Interviewer: We start with an 82-residue minibinder against a DUF1476 domain-containing protein from Azospirillaceae.

The target is: MTIFDEREMAFENKFIHDQETLFKVRARRARLLGEWAAGQLGLSGDDAAAYSRRLADEDFSAERVTELIDAVERDFADADVDVSRHRIEREAERLFHVARDQVMSQ

The starting design is: SKETEELFERVAEKLEMLNIFILPTQKRIRRIEEAGGEGGSEAARKRLKQNKKDLKLFLDYFPRAMDKLIEVEAKLEEEAAQ

How does the binder sit?

Designer: It lays two helices against a mostly helical site. From helix 1, binder Leu18 and Phe21 meet target Phe23. From helix 2, binder Phe58 and Tyr61 reach that same ring, while Tyr61 and Ala65 cover target Phe60. Salt bridges flank this hydrophobic patch, joining binder Arg28, Asp54 and Arg64 to target Glu20, Lys24 and Asp57, respectively. Every structure and binding effect here is computed, not measured.

Interviewer: Does K46E make this a better binder?

Designer: No, it is predicted to be a far worse one. Binder Lys46, on helix 2, only grazes target Ser105, yet with glutamate the binder cannot be placed reliably. Charge reversal may matter, but so faint a contact doesn't explain the loss.

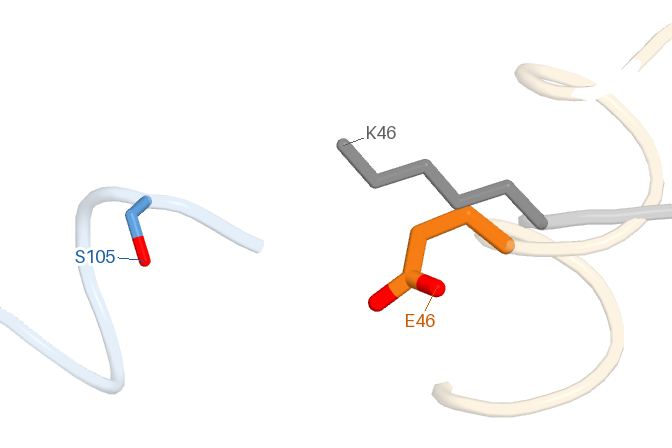
K46E near target Ser105, overlaid on the earlier pose, with the old side chain gray, the new one orange and the target blue. Here and below, any dashes link polar atoms that lie close in one sampled model; some don't hold up in repeat predictions, and the text doesn't count them.

Interviewer: Consider E6R. Does it raise, lower or preserve binding?

Designer: It raises predicted binding, so E6R enters the running best. Neither side chain at this early helix 1 position holds a lasting contact with the target. A positive charge might suit the acidic target better, but the contacts offer no explanation.

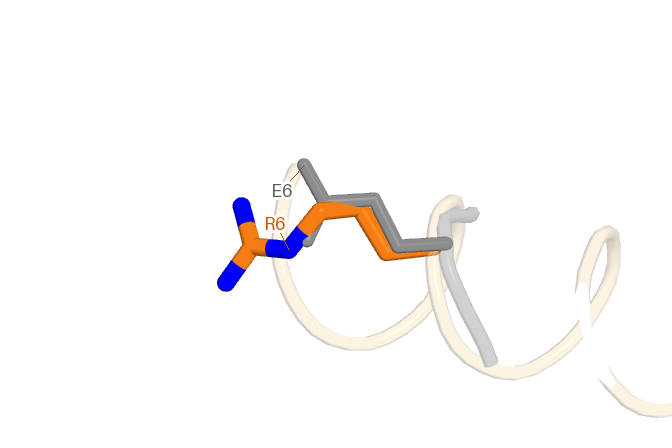
E6R, with no target residue close enough to draw.

Interviewer: Could K46R weaken the interaction?

Designer: Yes, it is expected to. In this background, neither lysine nor arginine steadily touches the target, so the cause is unclear. Since arginine keeps the positive charge, charge alone cannot account for the preference for lysine.

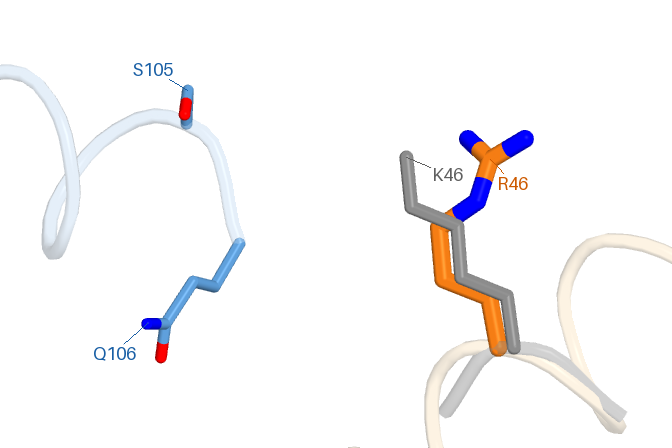
K46R beside target Ser105 and Gln106.

Interviewer: Does R31K improve the binder?

Designer: No, its predicted binding is about the same. This helix 1 position has no regular partner on the target before or after, and the charge is conserved. The running best keeps Arg31.

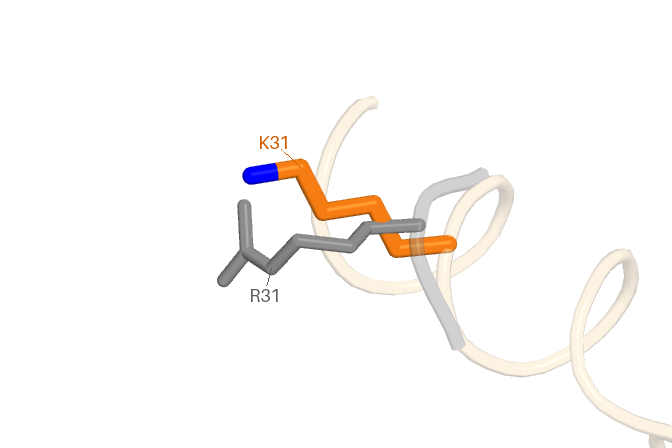
R31K, with no target residue within drawing range.

Interviewer: Consider D54K. Is binding raised, lowered or preserved?

Designer: Lowered sharply, in the prediction. Binder Asp54, on helix 2, forms a salt bridge with target Lys24, despite lying near the negative target Glu20. With lysine, no dependable binding arrangement emerges. Turning the attraction to Lys24 into repulsion probably outweighs any benefit near Glu20.

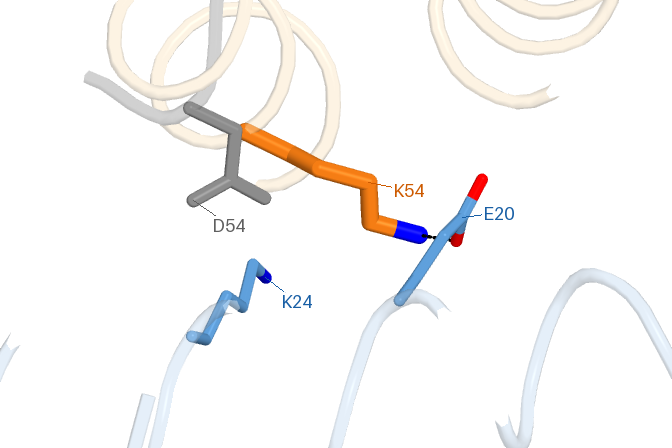
D54K with target Glu20 and Lys24.

Interviewer: Could Q50Y weaken binding?

Designer: Yes, the predicted loss is large. Binder Gln50, on helix 2, rests against Gln106, the target's last residue, and hydrogen-bonds to it. Tyrosine still touches it but loses the bond, which suggests that a flexible amide fits here better than a bulky ring.

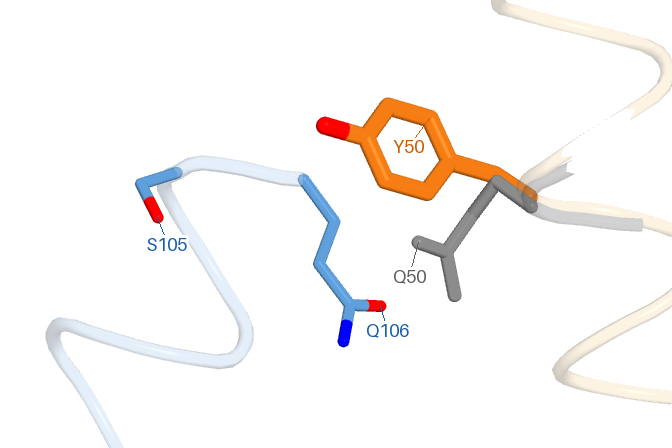
Q50Y beside target Ser105 and Gln106.

Interviewer: Does V11A make a better binder?

Designer: No, a much worse one, as modelled. In the running best, Val11 on helix 1 leans on target Ser61, and alanine loses that contact. Binder Arg10 also stops packing against target Ala62, as does binder Arg64 against target Arg53. Valine's extra bulk may help seat both helices.

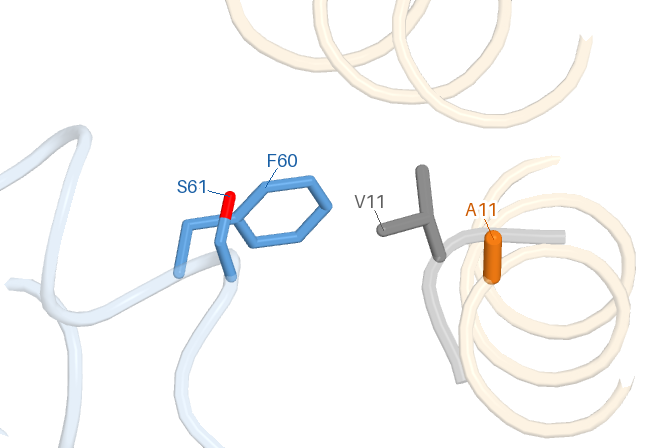
V11A with target Phe60 and Ser61.

Interviewer: Take L7K. Does it raise, lower or preserve binding?

Designer: It raises computed binding and joins E6R in the running best. Leucine and lysine both touch target Ser61 from helix 1, but their neighbours rearrange. Binder Arg10, Val11 and Lys14 gain packing against target Ser61, Phe60 and Phe23, respectively. Meanwhile, binder Lys14 loses its hydrogen bonds to the target backbone at Phe60 and Ala62, and binder Leu18 leaves Phe60. The benefit may come from this resettling of the helix.

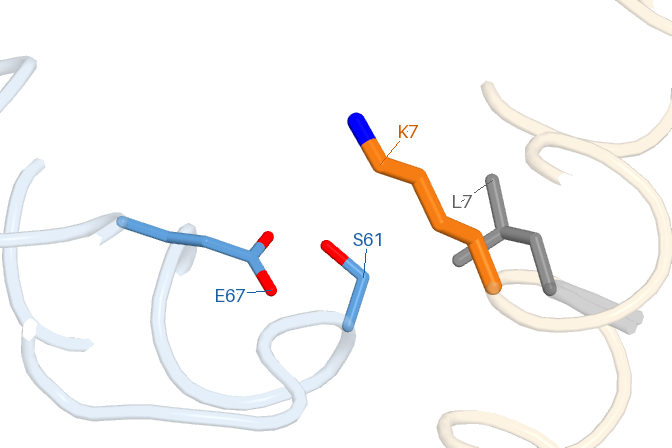
L7K near target Ser61 and Glu67.

Interviewer: Could V11I weaken the interaction?

Designer: Yes, it is predicted to. Isoleucine touches target Phe60 and Ser61, just as valine now does. On helix 2, however, binder Arg64 loses a hydrogen bond to the backbone of target Arg53, and binder Lys68 comes off target Phe60. With alanine also unfavorable, this spot seems to need a closely matched size.

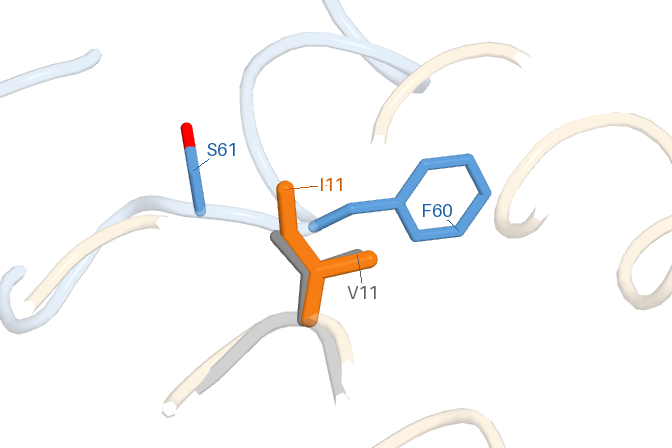
V11I against target Phe60 and Ser61.

Interviewer: Does K14V make the binder better?

Designer: Yes, according to the prediction, and it is carried forward with E6R and L7K. Binder Lys14, on helix 1, touches target Phe23 but holds its positive charge near target Arg26. Valine removes that pairing and meets both target Phe23 and Phe60. A small hydrophobic group plausibly suits those rings, even though binder Arg10 loses several contacts and itself ends up near Arg26.

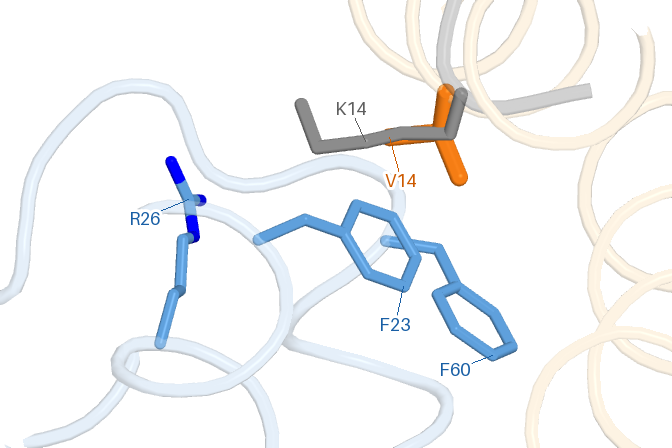
K14V among target Phe23, Arg26 and Phe60.

Interviewer: Consider L57F. Does binding rise, fall or hold?

Designer: It is predicted to fall. In the running best, Leu57 on helix 2 merely brushes target Lys24. Phenylalanine lies against target Phe23, Lys24 and Ala27, but binder Arg64 stops packing against target Asp57. The larger ring may gain local contact at the expense of the fit farther along.

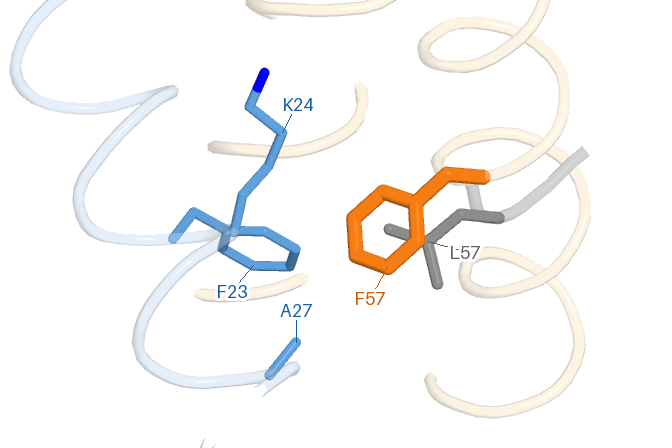
L57F with target Phe23, Lys24 and Ala27.

Interviewer: Could R28Q weaken binding?

Designer: Unlikely; it is expected to stay similar. Binder Arg28, on helix 1, makes a salt bridge with target Glu20, while glutamine finds no stable partner. The bridge appears dispensable, perhaps because water competes for charges at an interface's edge. Arg28 stays in the running best.

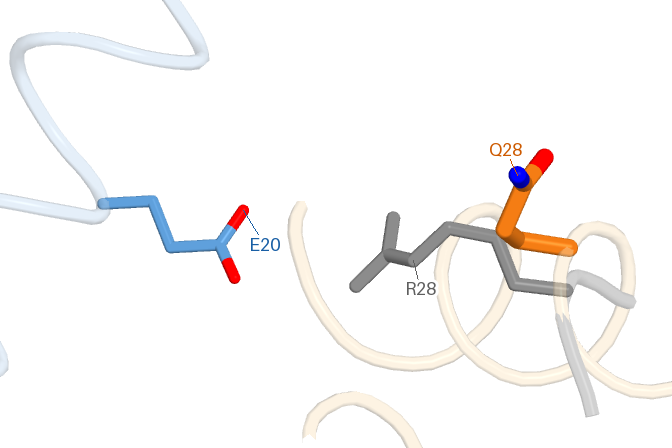
R28Q near target Glu20.

Interviewer: Does R64F improve the binder?

Designer: No, it makes predicted binding far worse. Binder Arg64, on helix 2, forms a salt bridge with target Asp57, hydrogen-bonds to the backbone of target Arg53, and lies against both of them and target Phe60. Phenylalanine keeps the packing with Arg53 and Phe60 but can make neither polar link, a likely reason for the drop. Helix 1 also loses contacts with target Ser61 and Phe23.

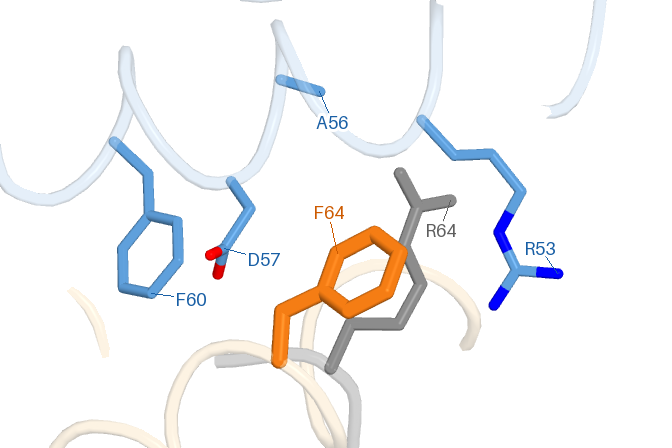
R64F amid target Arg53, Ala56, Asp57 and Phe60.

Interviewer: Consider R64Y. Does it raise, lower or preserve binding?

Designer: It greatly lowers modelled binding. Tyrosine touches only target Arg53, and its hydroxyl replaces neither of arginine's polar links. Both rings remove the positive charge next to Arg53 and both fare badly, suggesting that arginine's bonds are worth more than that repulsion costs.

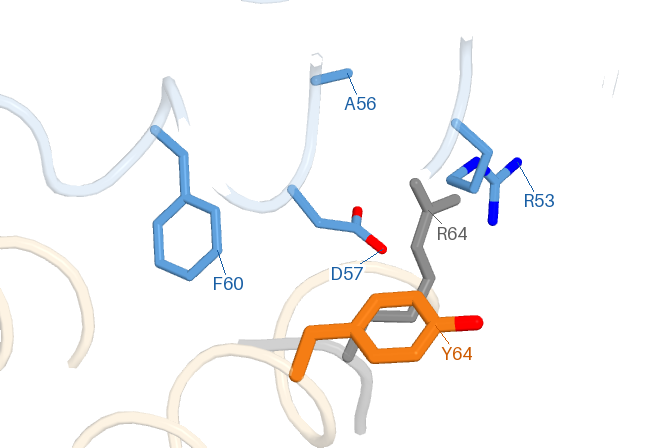
R64Y amid target Arg53, Ala56, Asp57 and Phe60.

Interviewer: Could F58L weaken the interaction?

Designer: Yes, that is the prediction. Binder Phe58, on helix 2, presses against target Glu20 and Phe23, whereas leucine hardly reaches Phe23. Binder Met17 loses touch with that ring too. The broad aromatic side chain probably covers this patch more fully.

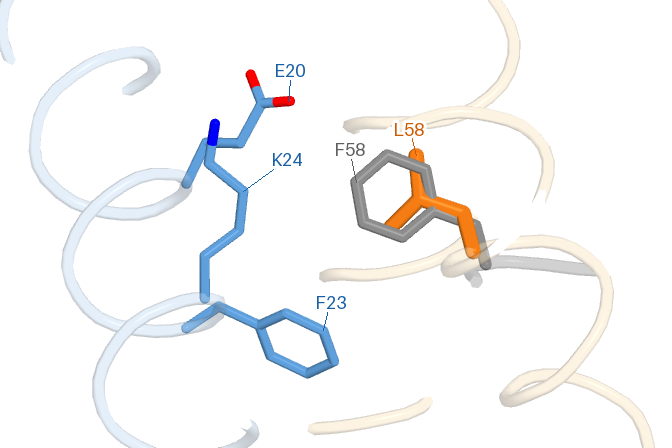
F58L with target Glu20, Phe23 and Lys24.

Interviewer: Does F62Y make a better binder?

Designer: No, it is computed to be much the same. Neither ring at this helix 2 position engages the target consistently, so the added hydroxyl presumably has little to affect. The running best retains Phe62.

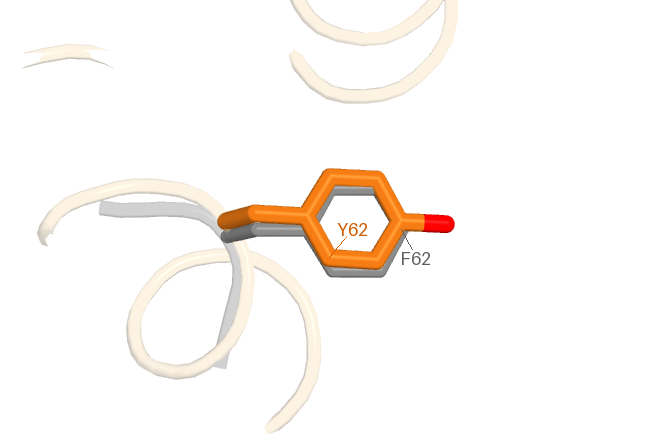
F62Y, with no target residue near enough to show.

Interviewer: Take V11E. Is binding raised, lowered or preserved?

Designer: Lowered, as modelled. Glutamate hydrogen-bonds to target Ser61 but gives up valine's packing against target Phe60 and Ser61. Binder Val14 and Met17 also leave target Phe23. As with alanine and isoleucine, valine's particular fit seems hard to replace, even with a new bond.

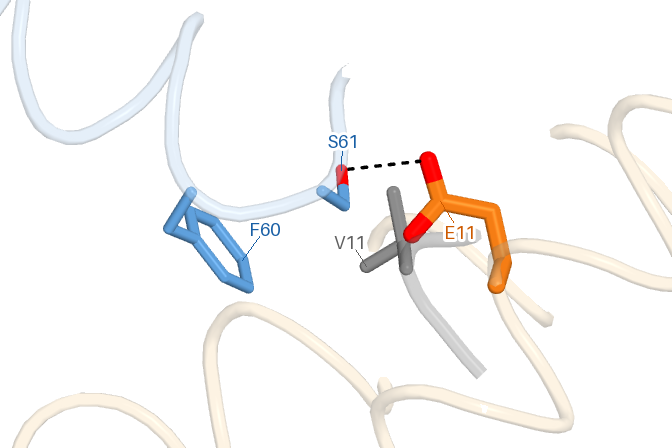
V11E beside target Phe60 and Ser61.

Interviewer: Could L18F weaken binding?

Designer: Yes, it is predicted to weaken it severely. Binder Leu18, on helix 1, sits against target Phe23. With phenylalanine, the binder shifts position and the new ring has no settled contact. Binder Val14 leaves Phe23, and binder Arg64 loses its hydrogen bond to target Arg53. The ring may be too bulky for the original arrangement.

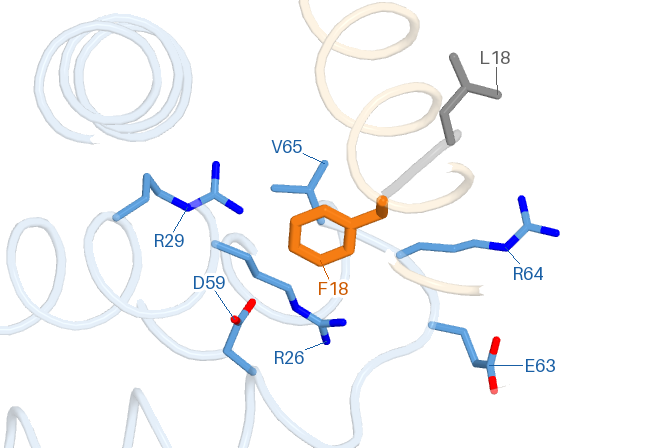
L18F, with the earlier binder overlaid on the new pose, near target Arg26, Arg29, Asp59, Glu63, Arg64 and Val65.

Interviewer: Which design comes out best across the trials?

Designer: The one carrying the substitutions E6R/L7K/K14V. It is predicted to bind far better than the start, with a confidently modelled interface.

Its sequence is: SKETERKFERVAEVLEMLNIFILPTQKRIRRIEEAGGEGGSEAARKRLKQNKKDLKLFLDYFPRAMDKLIEVEAKLEEEAAQ

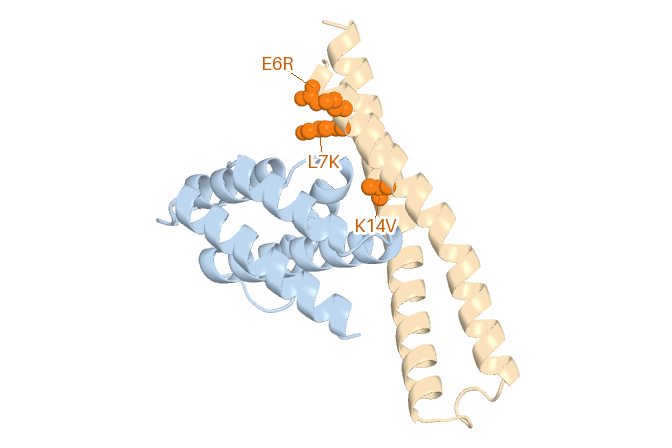
The final complex, with the target pale blue, the binder pale orange and the E6R/L7K/K14V side chains as orange spheres.

Interviewer: What does this target want from a binder?

Designer: The predictions favor a closely fitted hydrophobic cover over target Phe23 and Phe60. On the binder, that means valine at 11 and 14, leucine at 18 and phenylalanine at 58. Binder Met17, Phe21, Tyr61 and Ala65 complete the cover, and binder Lys68 pairs with target Glu58, though no trial tests those positions.

Around that core, they favor specific polar partners: binder Asp54 for target Lys24, binder Arg64 for target Asp57 and the Arg53 backbone, and binder Gln50 for target Gln106. They also prefer arginine at binder position 6 and lysine at 7 and 46, for less evident reasons. Binder positions 28, 31 and 62 tolerate the substitutions tried.

The things to avoid on the binder, by these predictions, are lysine at 14 or 54, aromatic rings at 18, 50, 57 or 64, a smaller side chain at 58, and a change of size or charge at 11. A new contact is no sure gain when it comes at the cost of the surrounding fit.